# Designing a minibinder against an Mth938-like protein

The target was an Mth938-like domain-containing protein from Chromatiaceae.

Target sequence: MKFSEILDPKALRIEAYDADHFRISGQVFAHAVLLLPPAEVQPWRSGPASTITGADLEPLFNARPQVILIGTGANHCMPPPSLMAAATERGIGIEWMRTGAACRTYNLLASEGRRVATGLLLEHD

Starting binder sequence: QLKRFTYPDDRYGRIRFWVGPDEDDPNTWHALLLIYSTEFLSDDELRELAKSYVKEFFPEADGWEKTILFDRDEDDDDGDKDIDYVAAIRLTKN

Computed backbone of the complex, before any changes:
Amino acid sequence: MKFSEILDPKALRIEAYDADHFRISGQVFAHAVLLLPPAEVQPWRSGPASTITGADLEPLFNARPQVILIGTGANHCMPPPSLMAAATERGIGIEWMRTGAACRTYNLLASEGRRVATGLLLEHD
Amino acid sequence: QLKRFTYPDDRYGRIRFWVGPDEDDPNTWHALLLIYSTEFLSDDELRELAKSYVKEFFPEADGWEKTILFDRDEDDDDGDKDIDYVAAIRLTKN
Repeated sequence: MKFSEILDPKALRIEAYDADHFRISGQVFAHAVLLLPPAEVQPWRSGPASTITGADLEPLFNARPQVILIGTGANHCMPPPSLMAAATERGIGIEWMRTGAACRTYNLLASEGRRVATGLLLEHD
Repeated sequence: QLKRFTYPDDRYGRIRFWVGPDEDDPNTWHALLLIYSTEFLSDDELRELAKSYVKEFFPEADGWEKTILFDRDEDDDDGDKDIDYVAAIRLTKN
């Protein structure tokens, strides 16, 4: 399998992740992060995925991506129906998955030049 | 213009399929297949599933060129963990 077919040279790349940090385009982050198109990384929020609120999603919605990925840490989390509805009302796809999967999916989508935003919790929470 | 399709009754991450047009090239469309499963799926099985979902939910792409990239996250230790699969599909009109 090939990861670098036709890369957008300005796209962020999640180079590594573990329980304690992310390495994203050469920088290390030891906290939950937002990756916003075209290439912005911000601190996100604290706490487990079960405490994510609509306010936590507002920066992701404001970026107007085609797809939002929510990395829920080490464990799968059931997405709240109200948050799913908020994305649907905006015409934005939203998918919830464990953080490792979200990182891999982000890299695939970004490498194809798709407009994707993600919020990533660390696995140790 | 992202199309979102609902499919088999495990809406909380079991199987999700998305398709939408490329922002720049009108001959290109992108699909995404997400699978959350307790079963191991080989690359060949993932490819066939991706093709079948395109055929079922975006039949306009019949005969188009399809490029499919796969990945999986076989997270964690607990023994009976689920596996997250992703297939990114590029569909090009001939």

All structures and binding effects described here were computed, and none was measured experimentally.

## 1. Y12W+D71N+R90L

The starting binder served as the first template. Its strand residue D71 formed a salt bridge with target R104, while Y12 and R90 had no lasting contacts. After Y12W+D71N+R90L, the binder showed a large predicted loss in affinity. The candidate could not be reliably placed on the target, and no single substitution could be blamed.

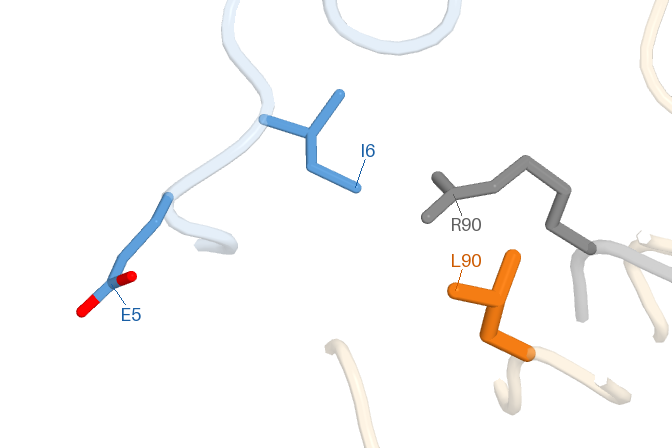
Binder substitution R90L is shown with target E5 and I6, with the old side chain gray, the new one orange and target residues blue. In every panel, a dashed line is a polar contact in that particular model; the discussion ignores those that don't recur across predictions.

## 2. D82T

Binder loop residue D82 hydrogen-bonded to target R98 through its backbone. The substitution modeled here was D82T, and it appeared to leave binding unaffected, so the template stayed. Threonine kept the bond, suggesting that the backbone mattered more here than the charge.

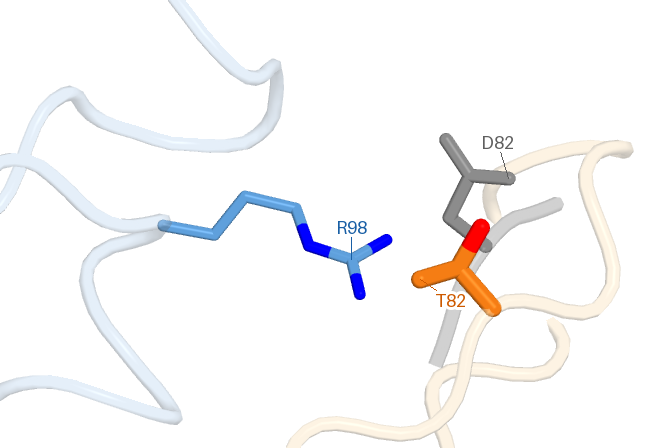
Binder substitution D82T is shown with target R98.

## 3. F70L

F70, on the binder's fourth strand, only grazed target M1. F70L was worth a look because it did not move predicted binding, and the template was retained. Leucine made no persistent contact, so the aromatic ring had probably contributed little to the interface.

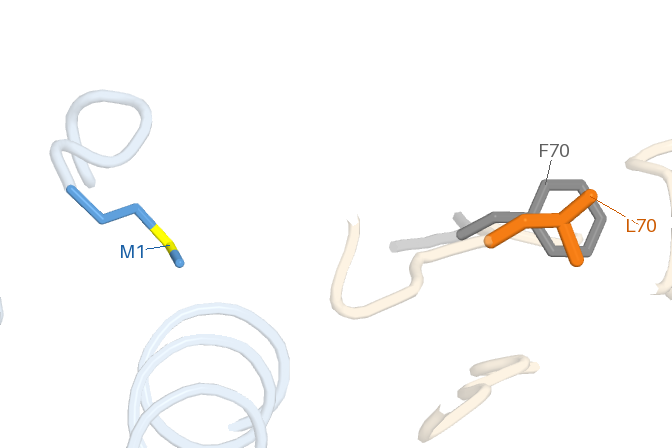
Binder substitution F70L is shown with target M1.

## 4. A31R

The backbone of A31, on the binder's third strand, hydrogen-bonded to target R114. With A31R, the binder's predicted hold became far looser, and the candidate was dropped. No dependable bound arrangement emerged. A long, positive side chain may have crowded this site or been repelled by the target's arginine.

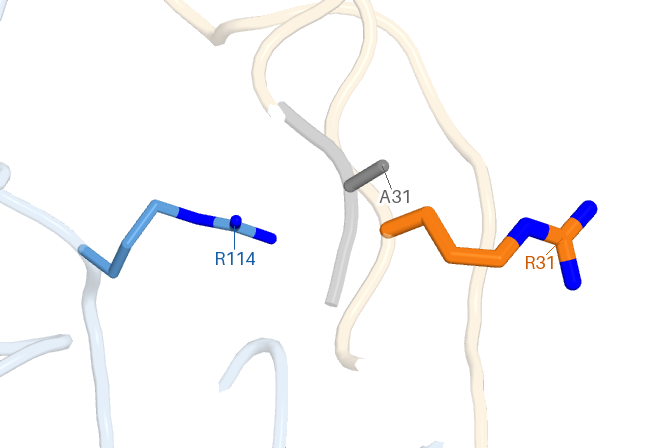
Binder substitution A31R is shown with target R114.

## 5. L2F+R16E+P21E

On the binder's second strand, R16 formed a salt bridge with target E95. Binder L2 brushed target Q66 and G93, and binder P21 brushed Q66. After L2F+R16E+P21E, predicted affinity fell far below the template's, and the candidate was discarded.

The modeled complex was too uncertain to interpret. Reversing the charge opposite target E95 was a plausible cause, although the other substitutions could also have contributed.

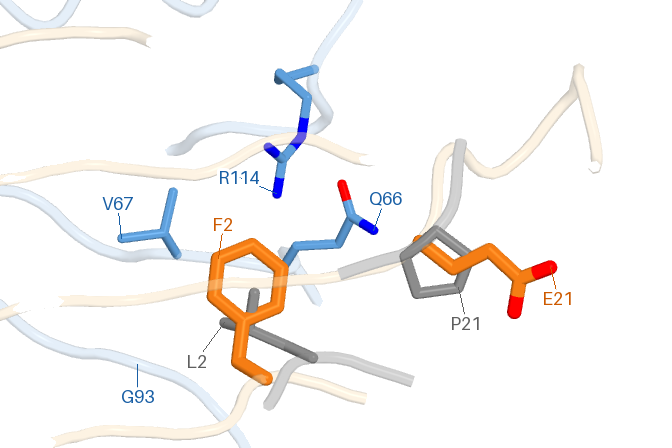
Binder substitutions L2F and P21E are shown with target Q66, V67, G93 and R114.

## 6. Y12R

Y12 lay in a binder loop without a regular target partner. When Y12R was modeled, it appeared to leave binding unaffected, and the template stood. Arginine found no partner either, as expected for a position outside the interface.

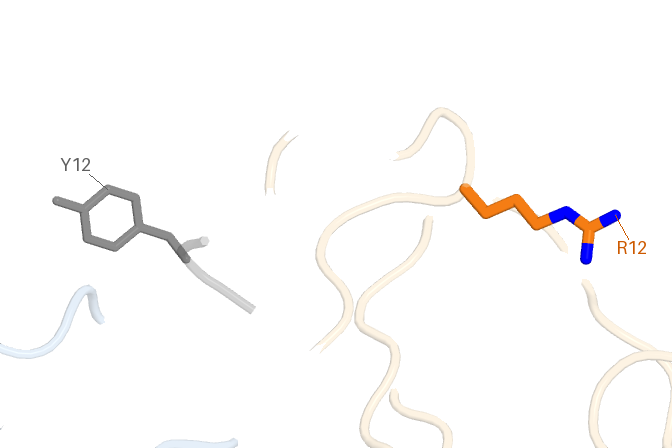
Binder substitution Y12R is shown with the old binder overlaid on the new pose and no target residue near enough to draw.

## 7. H30R

H30, on the binder's third strand, rested against target R114. H30R merited a look because it left predicted binding about level, so the template remained.

Arginine formed a salt bridge with target E112 but also put its positive charge beside target R114, and binder L32 lost contact with target L109. The gain and the costs may have canceled out.

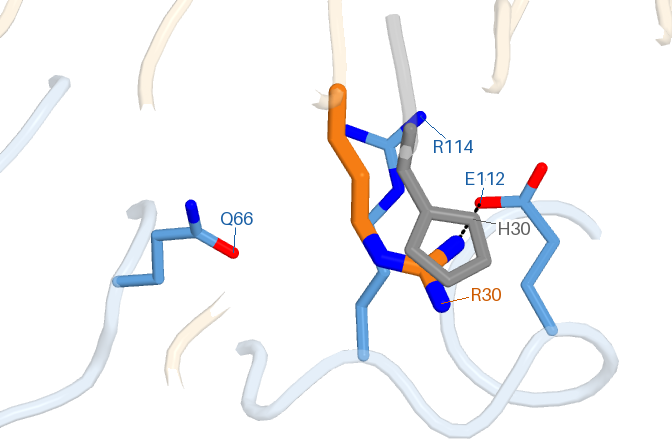
Binder substitution H30R is shown with target Q66, E112 and R114.

## 8. Y36L

Y36, also on the binder's third strand, leaned against H76 in a target loop. The change was Y36L, and the predicted hold was tighter. This candidate became the template.

Leucine still met target H76. Elsewhere, binder R4 gained a salt bridge with target E95 and binder R16 hydrogen-bonded to the backbone of target W96, although binder W18 no longer lay against E95. The smaller side chain may have let the binder's sheet settle better against this target strand.

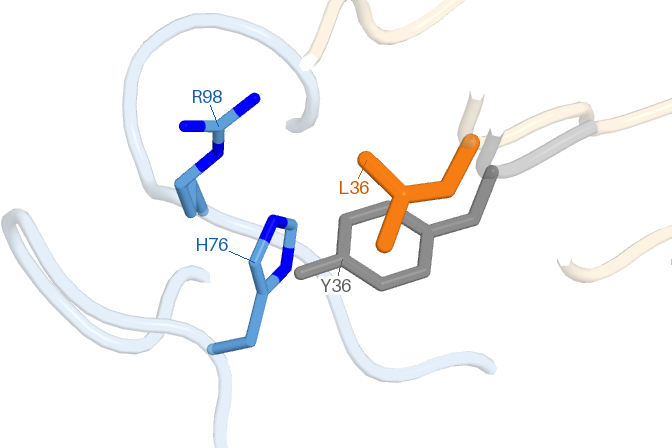
Binder substitution Y36L is shown with target H76 and R98.

## 9. I83F

I83, on the binder's fifth strand, made only marginal contact with target R98. After I83F, the binder showed a predicted loss in affinity relative to the template, and the substitution was left behind.

Phenylalanine made no better contact, while binder D73 lost its interactions with target Y17, G100 and A101. The bulkier ring may have disturbed the adjoining binder loop.

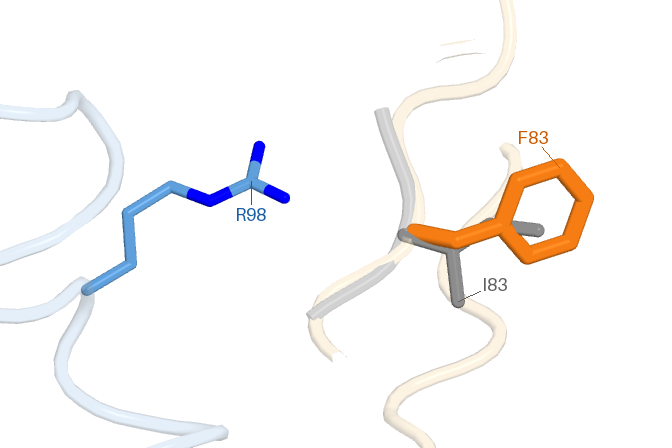
Binder substitution I83F is shown with target R98.

## 10. L69R

L69, on the binder's fourth strand, sat against L108 in a target helix. The modeled substitution was L69R, and it appeared to enhance binding. It joined Y36L in the template.

Arginine kept the contact with target L108 while adding a hydrogen bond to target S111 and a salt bridge with target E112. It probably suited this mixed surface because its hydrocarbon stem could cover the leucine while its charged tip reached the polar residues.

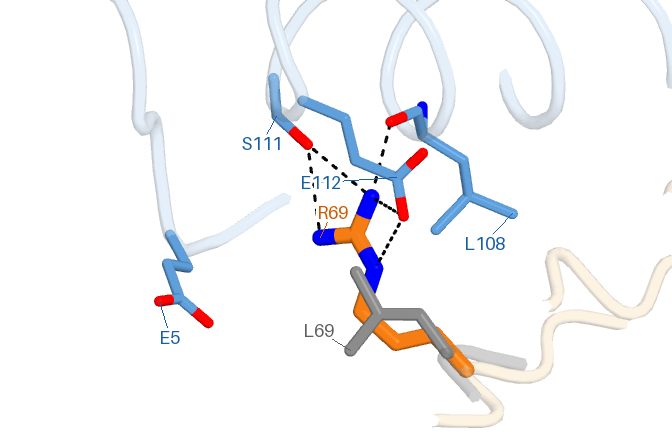
Binder substitution L69R is shown with target E5, L108, S111 and E112.

## 11. R69Y

Binder R69 now engaged target L108, S111 and E112. R69Y was worth a look because it severely impaired predicted binding, and the template kept its arginine.

Tyrosine merely lay against target E112, without the salt bridge or hydrogen bond, and both it and binder A88 were out of contact with target L108. Since leucine had been tolerated here, lost charge was probably only part of the explanation. The rigid ring also seemed a poor fit for the helix surface.

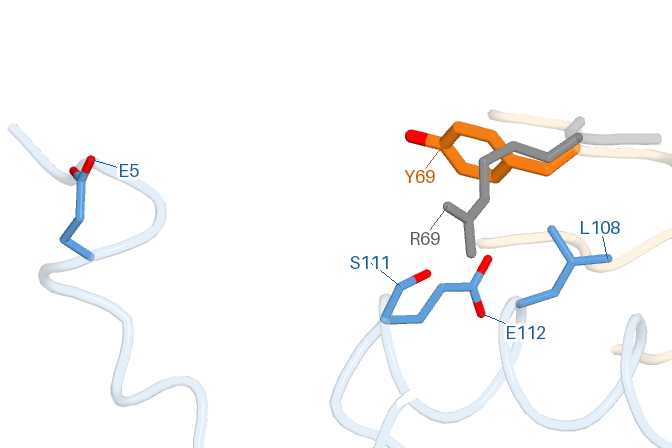
Binder substitution R69Y is shown with target E5, L108, S111 and E112.

## 12. G20Q+D71S+V86I

Binder G20, on the second strand, had no consistent partner. Binder D71 paired with target R104, and binder V86 lay against target T105 and L108. With G20Q+D71S+V86I, the predicted hold tightened, and all three substitutions entered the template.

Binder Q20 hydrogen-bonded to target R114 and the backbone of target Q66, while binder I86 met target M97. Binder S71 only skimmed the target helix, so the salt bridge at this position was evidently dispensable in this combination. Binder R4 also gained a hydrogen bond to the backbone of target I94. The new polar links and hydrophobic contact could each have helped, but their contributions were not separated.

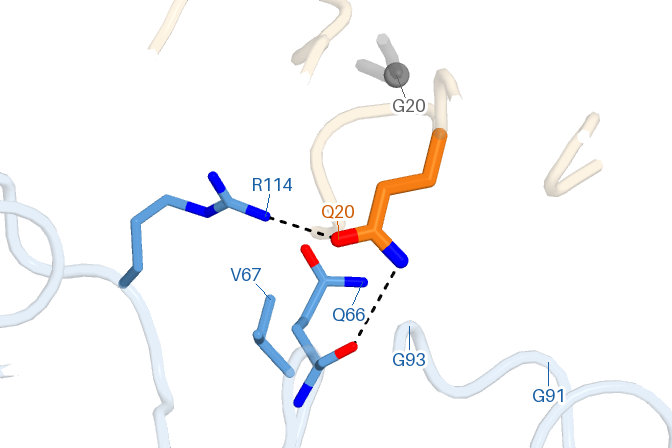
Binder substitution G20Q is shown with target Q66, V67, G91, G93 and R114.

## 13. D75K

Binder loop residue D75 had started out near the like-charged target E123 but had no stable contact in this template. After D75K, the binder showed predicted parity in affinity with the template, which was kept.

Lysine formed a salt bridge with target E123. However, binder D73 lost its bridge to target R98, and binder R72 lost its backbone bond to target R104. The loop seemed to have traded one set of contacts for another.

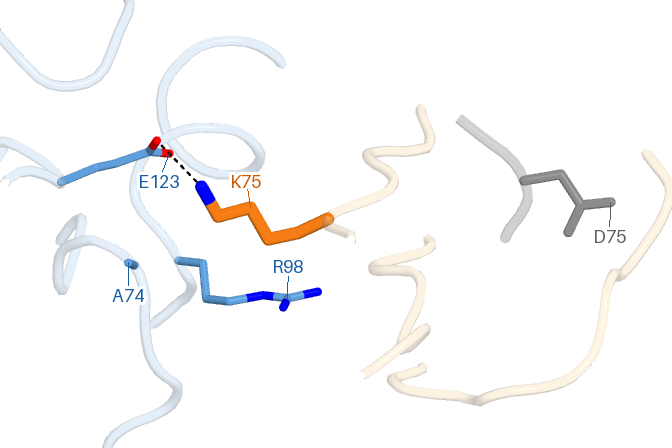
Binder substitution D75K is shown with target A74, R98 and E123, with the old binder overlaid on the new pose.

## 14. G79K

G79, in the same binder loop, did not engage the target. In the model, G79K appeared to leave binding unaffected, and it was not adopted. Lysine also stayed clear of the target, so its charge probably had nothing to act on.

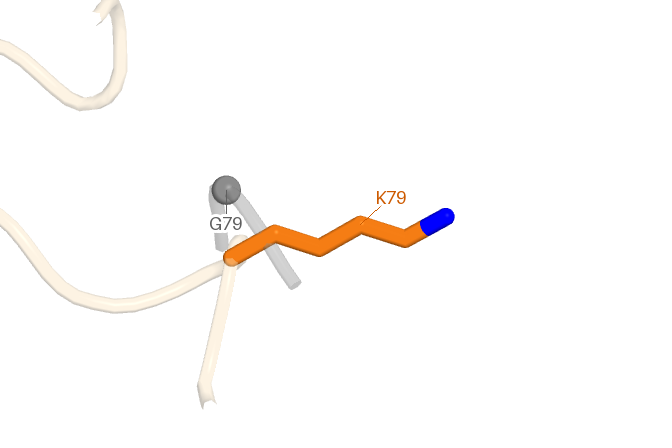
Binder substitution G79K is shown with no target residue near enough to draw.

## 15. R90Y

R90, on the binder's fifth strand, lightly touched target E112. R90Y deserved a look because it impaired predicted binding, leaving the template in place. Tyrosine made fuller contact with target E112, but a neutral ring probably complemented that acidic residue less well than a nearby positive charge had.

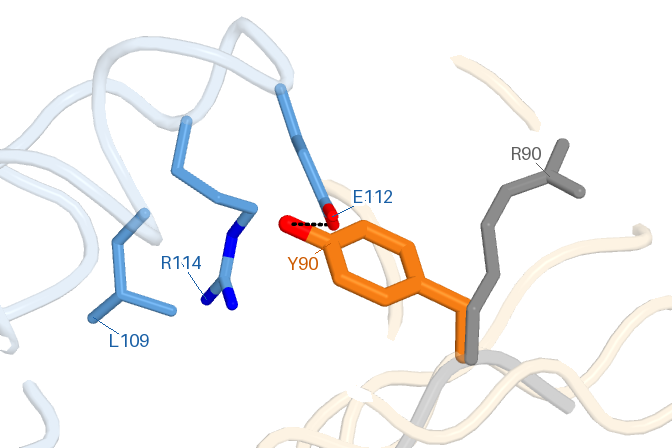
Binder substitution R90Y is shown with target L109, E112 and R114.

## 16. H30E

In this template, binder H30 both rested against and hydrogen-bonded to target R114. The change was H30E, and the predicted hold was much looser, so histidine stayed.

Glutamate lost the hydrogen bond and brought negative charge close to target E112. Binder Q20 lost its bond to the backbone of target Q66, and binder E23 and I86 slipped from target R115 and M97, respectively. Repulsion from E112 may have shifted the interface, consistent with arginine having been tolerated at this position.

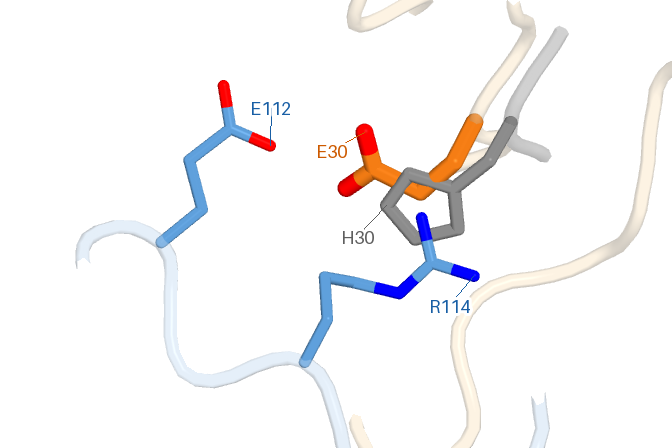
Binder substitution H30E is shown with target E112 and R114.

## 17. F70I

Binder F70 now made only glancing contact with target L108. After F70I, predicted affinity was on a par with the template's, and the substitution was not carried forward. Isoleucine touched L108 just as lightly, while binder I86 lost contact with target M97. As with leucine earlier, a smaller hydrophobic side chain seemed an adequate replacement.

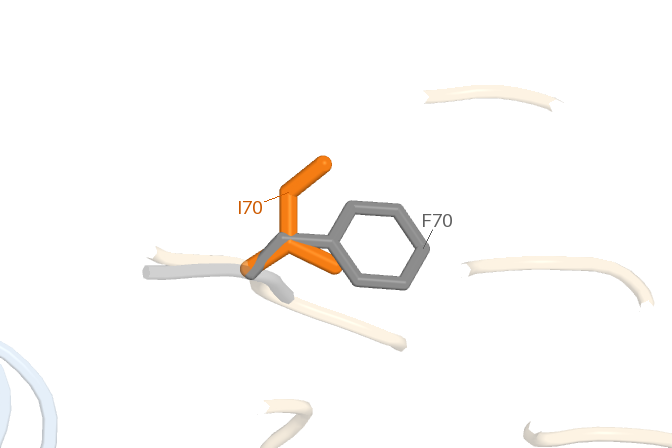
Binder substitution F70I is shown with no target residue near enough to draw.

## The final design and what the target favored

The best design was candidate 12, carrying G20Q+Y36L+L69R+D71S+V86I. Its interface was modeled with confidence, and its predicted binding was far better than the starting binder's.

Final binder sequence: QLKRFTYPDDRYGRIRFWVQPDEDDPNTWHALLLILSTEFLSDDELRELAKSYVKEFFPEADGWEKTIRFSRDEDDDDGDKDIDYIAAIRLTKN

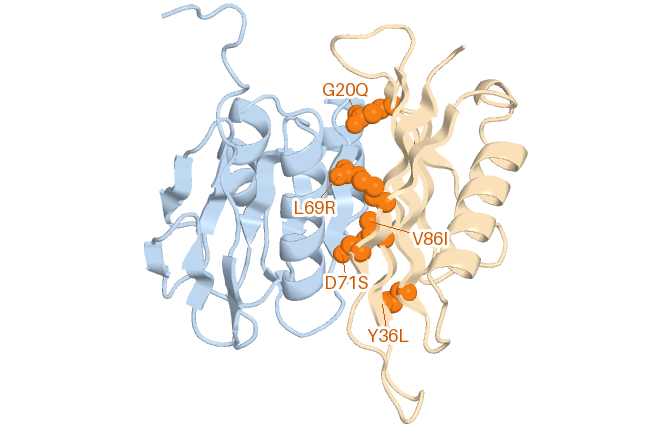
The whole final complex is shown with the target pale blue, the binder pale orange and the side chains that differ from the start as orange spheres.

The predictions favored a binder sheet that matched several neighboring target patches. Along the target's G93 to M97 strand, binder arginines at 4 and 16 paired with E95 and bonded to the backbone. Binder W18 covered target V67, G93 and E95, while hydrophobic binder residues L34 and I86 met target M97. Against target H76, leucine was preferred to tyrosine at binder position 36.

At the target helix, the predictions favored arginine at binder position 69, long and flexible enough to span L108, S111 and E112. Target Q66, R114 and R115 were met by the binder's hydrogen-bonding Q20 and H30 and its acidic E23. Binder aspartates at 73 and 84 complemented target R98, with D73 also reaching R104.

The predictions argued against an acid at binder position 30, tyrosine at 69 or 90, arginine at 31 and phenylalanine at 83. Reversing the charge at 16 was also suspect, though never tested alone. Single substitutions at binder positions 12, 70, 75, 79 and 82 made little difference, and a new salt bridge brought no predicted gain at 30 or 75, where it came at the expense of other contacts.